# Minibinder substitutions against HigA

The target was killer suppression protein HigA from Gordonia namibiensis.

Target sequence: MIVRYGSGKDRKLASDMKLARRDLGDQQAKGLAKRIKQLESADTLGDVFPPAPGKWHWLTGDRAGQAAGTIKDGLRLIIEPNNGEENPPRDATVVTVVEVSEHYEKRR

Starting binder sequence: DSPAAIRQRRRAALKTVKKLIKKDPSLSDAQVVEYVSRAMAINRDFVKGGASPDEALALTQRAFGVN

Structure prediction before any mutation:
Amino acid sequence: MIVRYGSGKDRKLASDMKLARRDLGDQQAKGLAKRIKQLESADTLGDVFPPAPGKWHWLTGDRAGQAAGTIKDGLRLIIEPNNGEENPPRDATVVTVVEVSEHYEKRR
Amino acid sequence: DSPAAIRQRRRAALKTVKKLIKKDPSLSDAQVVEYVSRAMAINRDFVKGGASPDEALALTQRAFGVN
């Protein structure tokens, strides 16, 4: 898929391992890179959902329409499909990284 | 279309649009989504017209000015 970023911060975290290690620590930085590589390698958003790794799932409430994947130690990657027109969200070929955030959002 | 045909069309469109982004990094998210949709439609039309997958990819990329 094509991975877009809602902020320059998240783009740098995803593309600059030095910065990611500094800001997240080594294990979370590696986990983030692994989740991003998973997204880039998949053809569509639906391909990253179970049984594929990452525990990707749809969010609810204020984040309805967004999906989350597990990174490491309570850190998660929040994305949204950027599939134009009438395409189902699972058929999205472009996704936008919304946030790299702590685990408290997962329980919703 | 078969699942294999759809996957091939998506991969061709993604290859094409990744080249466009490299050529013009200022493309908006809306433009990127639109170009993927157009590239898929153009590739499908070439295949329906008798182009092989490789020919359709080359023709699609030419249509977007990246080949």

All structures and binding changes here were computed predictions, not laboratory measurements.

## 1. Positions 10 and 28

Changing binder arginine 10 to lysine and serine 28 to tryptophan was predicted to strongly destabilize the complex relative to the starting design, which remained the template (the best design so far). In the first helix, Arg10 had packed against target Thr44 and Thr93 and formed a salt bridge with Asp91, while loop residue Ser28 only grazed target Arg4. No reliable pose emerged, so retaining the positive charge was insufficient in this pair.

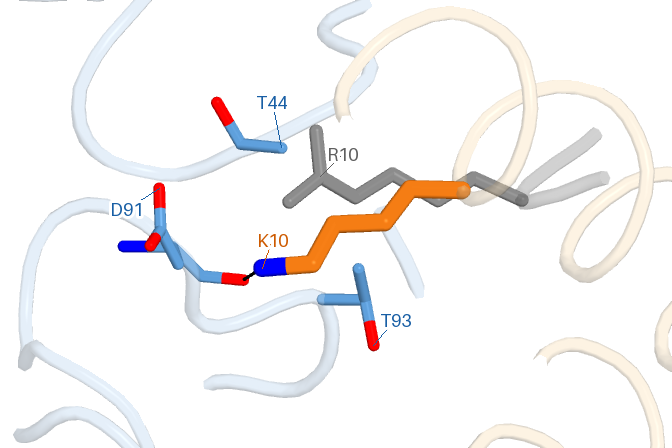
Arginine 10 to lysine near target Thr44, Asp91 and Thr93, with the old side chain gray, the new one orange and target residues blue. Throughout, dashed lines are the polar contacts of just the one model drawn; the discussion ignores those that don't recur across predictions.

## 2. Position 11

Arginine 11 to glutamine was predicted to destabilize the complex and was not kept. Arg11, also in the first helix, had formed a salt bridge with target Asp43. Neutral glutamine could not replace that charge pairing, which may have mattered in this template, though the candidate's placement was uncertain.

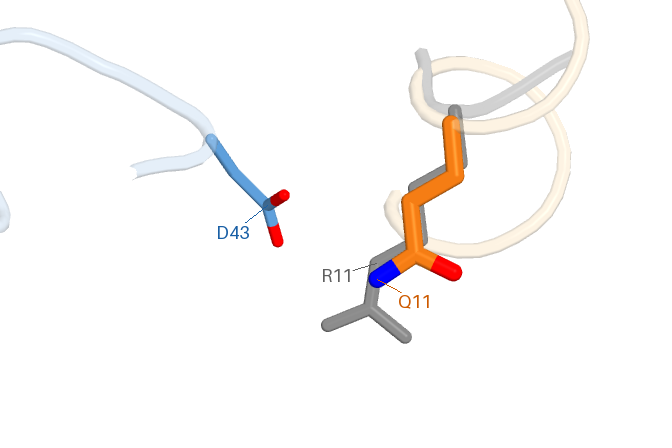
Arginine 11 to glutamine beside target Asp43.

## 3. Positions 27 and 29

Leucine 27 to tryptophan with aspartate 29 to alanine gave a large predicted destabilization. Both original residues had held target Arg4, Leu27 through a backbone hydrogen bond from the loop and Asp29 through a salt bridge from the second helix. Alanine removed the acid, one plausible reason the rejected candidate had no dependable pose.

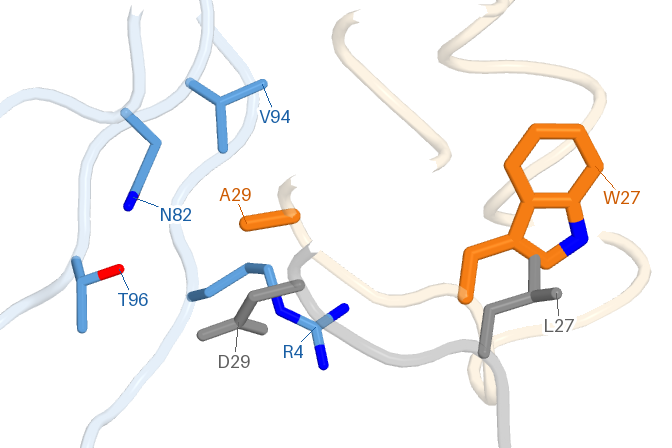
Leucine 27 to tryptophan and aspartate 29 to alanine near target Arg4 and Thr96.

## 4. Positions 14 and 15

Leucine 14 to tyrosine and lysine 15 to threonine were predicted to stabilize the complex greatly, and this candidate became the template. Leu14 had packed only against target Ile2. Tyr14 also reached Met1, Asp43 and Thr93 and hydrogen-bonded to the Asp43 backbone, as suits a large ring with a polar tip. Neither residue at position 15 made steady target contact.

Elsewhere, binder Arg7 gained packing against target Asp43, Val32 against Arg4, and Asp29 gained a hydrogen bond to Thr96. Binder Ile21 lost contact with target Ile2.

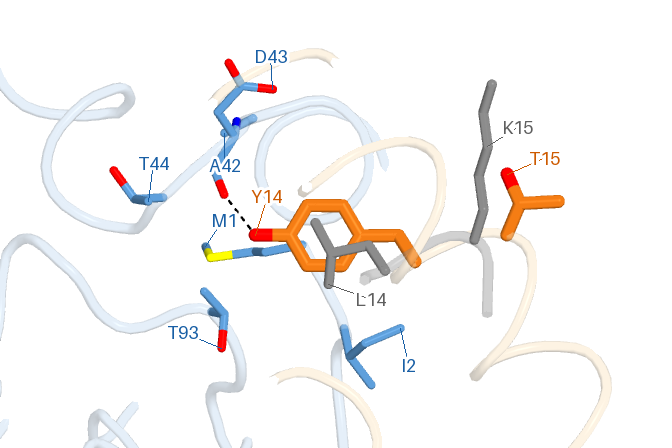
Leucine 14 to tyrosine and lysine 15 to threonine, with target Met1, Ile2, Asp43 and Thr93.

## 5. Positions 18 and 32

A large destabilization was predicted for lysine 18 to aspartate with valine 32 to leucine, so the template stood. Lys18, in the first helix, had rested on target Ile2, and Val32, in the second, on Ile2, Arg4 and Val94. Charge reversal or crowding could explain the loss, but no reliable pose distinguished them.

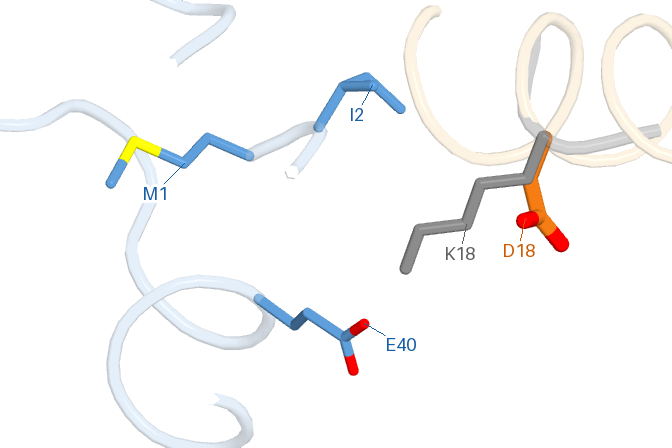
Lysine 18 to aspartate, overlaid on the template pose near target Met1, Ile2 and Glu40.

## 6. Positions 10 and 14

Arginine 10 to tyrosine plus tyrosine 14 to valine was predicted to destabilize the complex sharply and was discarded. Arg10 had lain against target Asp43 and Thr44. The candidate, whose position was unresolved, lacked both that positive charge and the ring that had reached the Asp43 backbone.

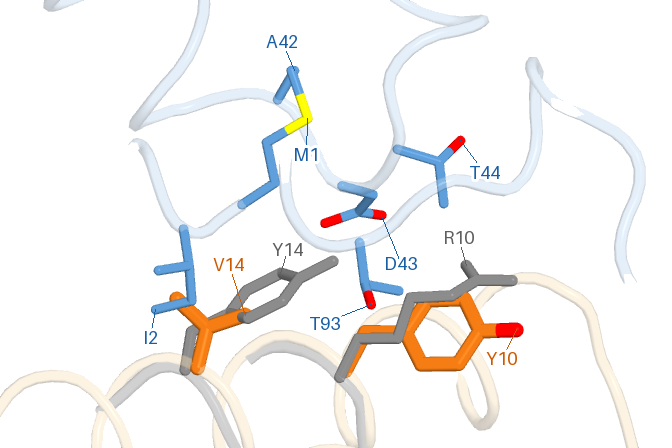
Arginine 10 to tyrosine and tyrosine 14 to valine, overlaid on the template pose near target Asp43 and Thr44.

## 7. Position 14

Reverting tyrosine 14 to leucine was predicted to destabilize the complex, so tyrosine stayed. Leucine packed against the same target residues but could not hydrogen-bond to the Asp43 backbone. Binder Arg7 and Arg10 lost their packing on Asp43, and Asp29 lost its bond to target Thr96. Recovering the binder's Arg10 salt bridge to Asp91 and Ile21 contact with Ile2 did not compensate. With Thr15 unchanged, this isolated a benefit from tyrosine, probably involving its hydroxyl.

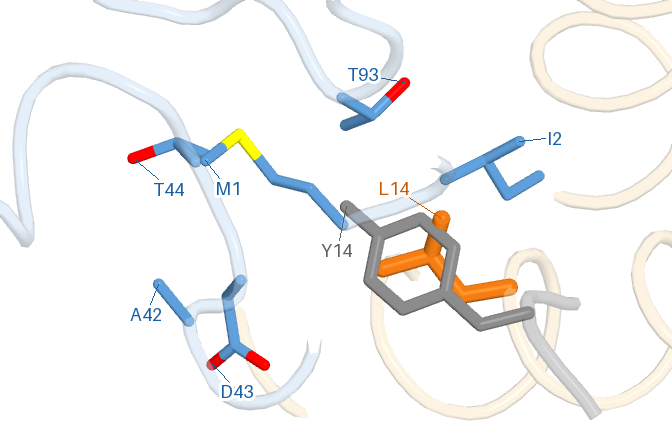
Tyrosine 14 to leucine among target Met1, Ile2, Asp43 and Thr93.

## 8. Positions 11 and 18

Arginine 11 to histidine with lysine 18 to glutamate produced a large predicted destabilization and was dropped. Arg11 had only brushed target Ser41 and Asp43 in this template, while Lys18 had packed on Ile2. No firm pose resulted, but losing positive charge near target Asp43 and Glu40 may have been costly.

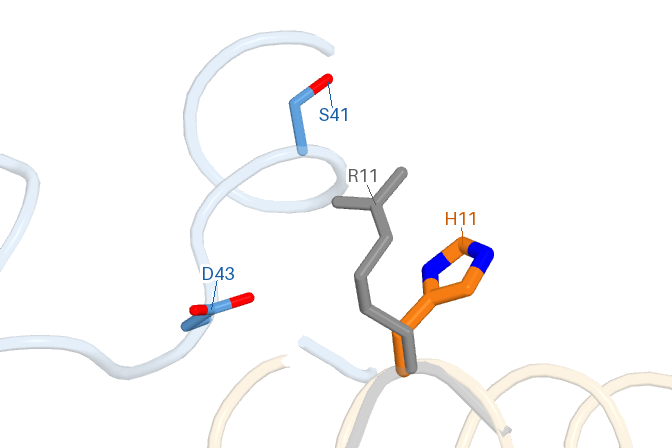
Arginine 11 to histidine, overlaid on the template pose beside target Ser41 and Asp43.

## 9. Positions 7 and 10

The complex was predicted to be strongly destabilized by arginine 7 to tyrosine with arginine 10 to tyrosine. Both first-helix arginines had packed against target Asp43, and neutral rings probably suited that acid less well. The candidate could not be placed reliably and was set aside.

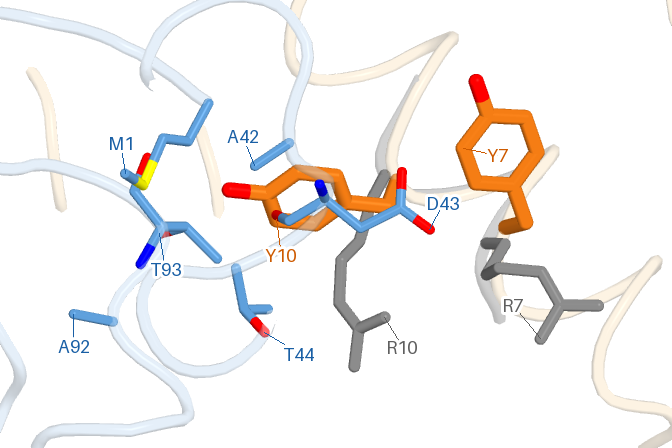
Arginine 7 to tyrosine and arginine 10 to tyrosine, overlaid on the template pose near target Asp43 and Thr44.

## 10. Position 11

Arginine 11 to serine was predicted to destabilize the complex severely, leaving the template unchanged. Arg11's marginal contacts with target Ser41 and Asp43 did not explain so large an effect, and the candidate offered no trustworthy pose.

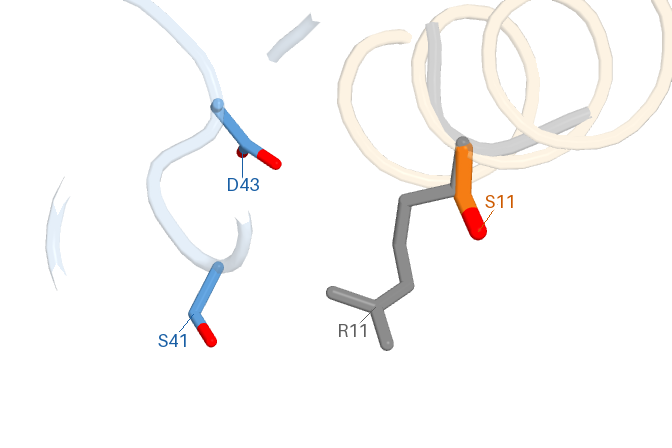
Arginine 11 to serine, overlaid on the template pose beside target Ser41 and Asp43.

## 11. Positions 28 and 33

For serine 28 to aspartate with valine 33 to leucine, the prediction was a large destabilization. Ser28 had scarcely met target Arg4, whereas Val33, in the second helix, had packed against Asn82 and Val94. Leucine may have fitted poorly there, although the rejected candidate's pose was too uncertain to tell.

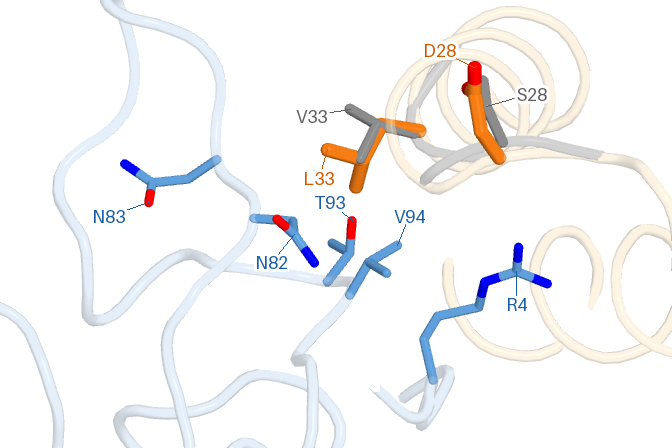
Serine 28 to aspartate and valine 33 to leucine, overlaid on the template pose near target Arg4, Asn82 and Val94.

## 12. Positions 29 and 32

Aspartate 29 to tryptophan and valine 32 to aspartate were predicted to greatly destabilize the complex and were not retained. Asp29 had bonded to target Arg4 and Thr96. The pair removed that acid and introduced another where Val32 had met hydrophobic target Ile2 and Val94. Either could account for the undefined pose.

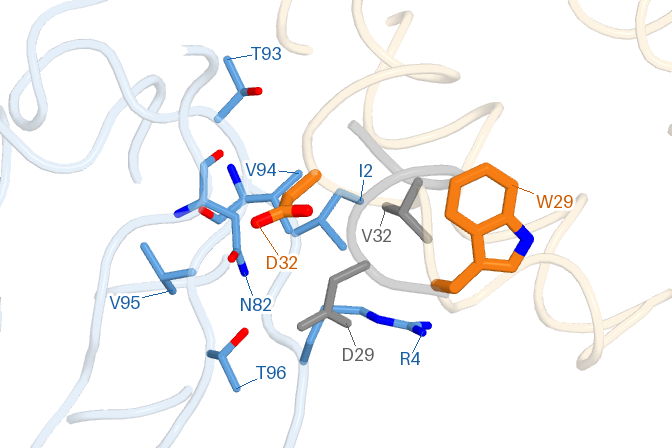
Aspartate 29 to tryptophan and valine 32 to aspartate, overlaid on the template pose near target Ile2, Arg4 and Val94.

## 13. Position 18

Lysine 18 to arginine was predicted to stabilize the complex and gave the next template. Arg18 preserved the packing on target Ile2 and added hydrogen bonds to the backbones of Met1 and Glu40. Its broad guanidinium group probably bridged acceptors that lysine's single amine had not engaged.

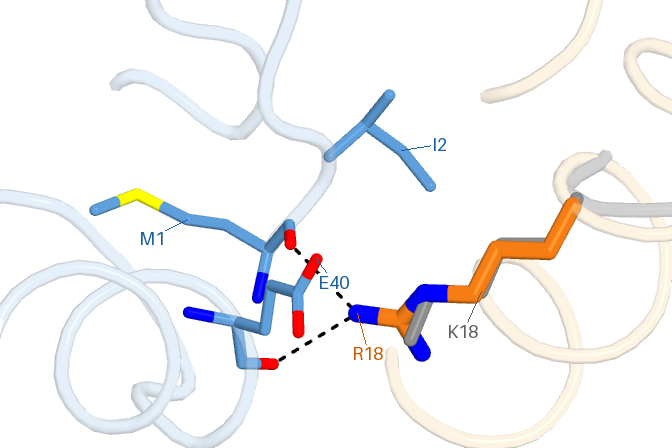
Lysine 18 to arginine beside target Met1, Ile2 and Glu40.

## 14. Positions 10 and 14

Arginine 10 to histidine with tyrosine 14 to serine brought a large predicted destabilization and was rejected. In this template, Arg10 had formed a salt bridge with target Asp43. Histidine is mostly neutral, and serine's hydroxyl was probably too close to the helix to replace tyrosine's. No credible pose was found.

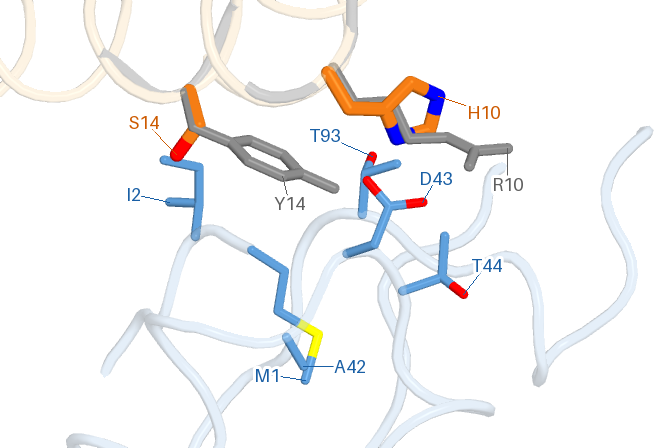
Arginine 10 to histidine and tyrosine 14 to serine, overlaid on the template pose near target Asp43 and Thr93.

## 15. Positions 10 and 29

Strong destabilization was predicted for arginine 10 to histidine with aspartate 29 to phenylalanine. These substitutions removed the binder's partners in the salt bridges to target Asp43 and Arg4, potentially loosening both helices. The pose was indeterminate, and the template stayed.

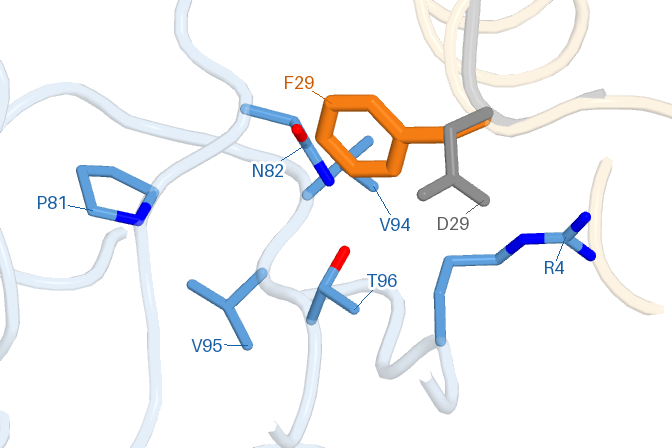
Aspartate 29 to phenylalanine, overlaid on the template pose near target Arg4 and Thr96.

## 16. Positions 29 and 36

Aspartate 29 to glutamine plus valine 36 to histidine was predicted to destabilize the complex heavily and was discarded. Glutamine lacked the charge that had paired with target Arg4. Histidine added bulk where second-helix Val36 had lightly touched target Ile2, Thr93 and Val94. Without a reliable pose, both explanations remained tentative.

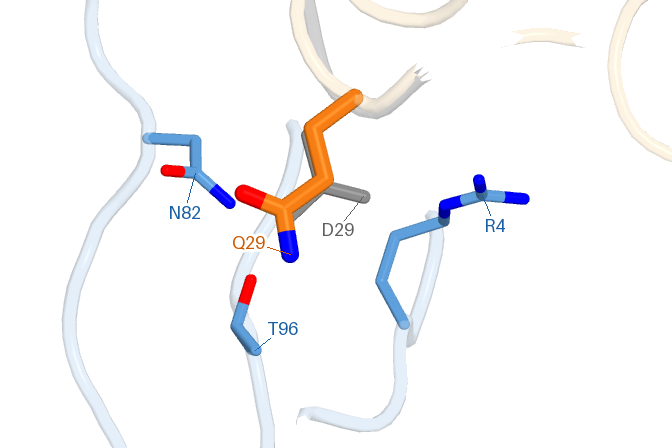
Aspartate 29 to glutamine, overlaid on the template pose near target Arg4, Asn82 and Thr96.

## 17. Positions 11 and 14

Arginine 11 to methionine with tyrosine 14 to aspartate led to a large predicted destabilization and was not adopted. Arg11 had hydrogen-bonded to the target Ser41 backbone, a role methionine's side chain could not fill. Aspartate removed Tyr14's ring and may have repelled target Asp43, though the candidate's placement was unclear.

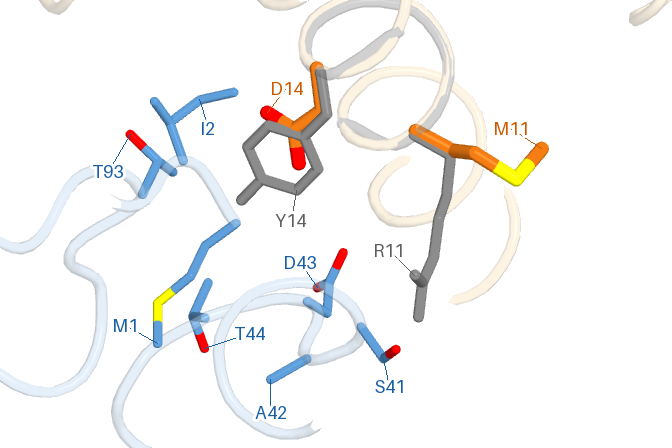
Arginine 11 to methionine and tyrosine 14 to aspartate, overlaid on the template pose near target Ser41 and Asp43.

## 18. Positions 11 and 37

Arginine 11 to glutamine with serine 37 to aspartate was predicted to stabilize the complex, and both entered the template. Position 11 exchanged its hydrogen bond to the target Ser41 backbone for one to Asp43. Position 37, in the second helix, made no steady target contact before or after, and binder Val17 lost its packing on target Ile2.

The same glutamine had been unfavorable in candidate 2. It may have been tolerated here because binder Arg10 now supplied the salt bridge to Asp43, but its contribution could not be separated from that of Asp37.

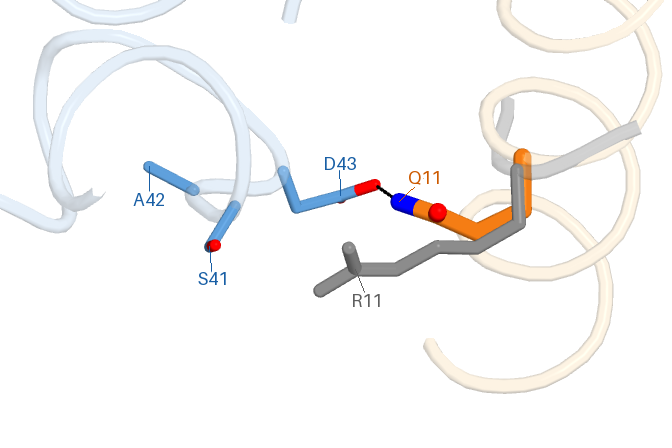
Arginine 11 to glutamine beside target Ser41, Ala42 and Asp43.

## 19. Positions 10 and 28

Arginine 10 to asparagine and serine 28 to glutamine were predicted to destabilize the complex sharply and were rejected. Ser28 had hardly contacted target Arg4, so losing Arg10's salt bridge to target Asp43 seemed the likelier cause, although no dependable pose supported this.

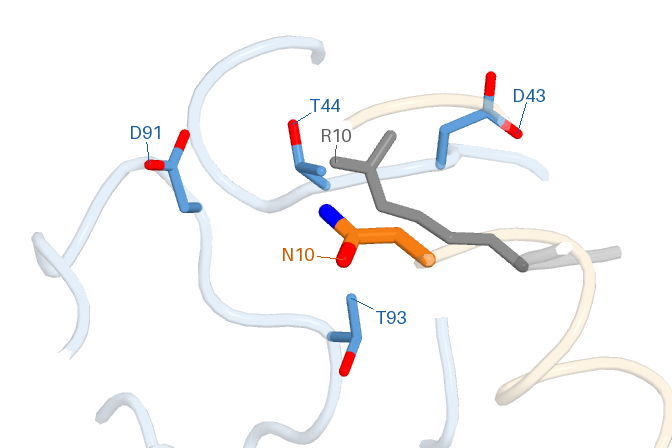
Arginine 10 to asparagine near target Asp43, Thr44, Asp91 and Thr93.

## The final design and the target's preferences

Candidate 18 was the best overall, carrying Gln11, Tyr14, Thr15, Arg18 and Asp37. Its interface was modelled with confidence, and the complex was predicted to be far more stable than the starting one.

Final binder sequence: DSPAAIRQRRQAAYTTVRKLIKKDPSLSDAQVVEYVDRAMAINRDFVKGGASPDEALALTQRAFGVN

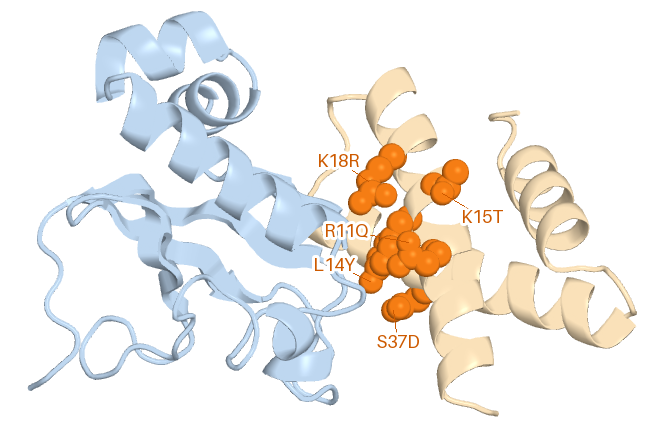
The final complex, with the target pale blue, the binder pale orange and side chains differing from the start as orange spheres.

On the binder's first helix, the predictions favored tyrosine at 14 and arginine at 18, each combining packing on target Ile2 with hydrogen bonds to the target backbone. Single substitutions supported both. Around target Asp43, the favored arrangement was Arg7, Arg10 and a hydrogen-bonding Gln11, the last only in the later template alongside Asp37.

In the loop and second helix, the predictions favored retaining the Leu27 backbone bond and Asp29 salt bridge to target Arg4, with compact valines at 32, 33 and 36 against the patch around target Thr93 and Val94. They disfavored serine at 11 and, on evidence from paired substitutions only, replacing Arg10 or Asp29, placing small residues at 14, introducing acids at 14, 18 or 32, and enlarging those valines.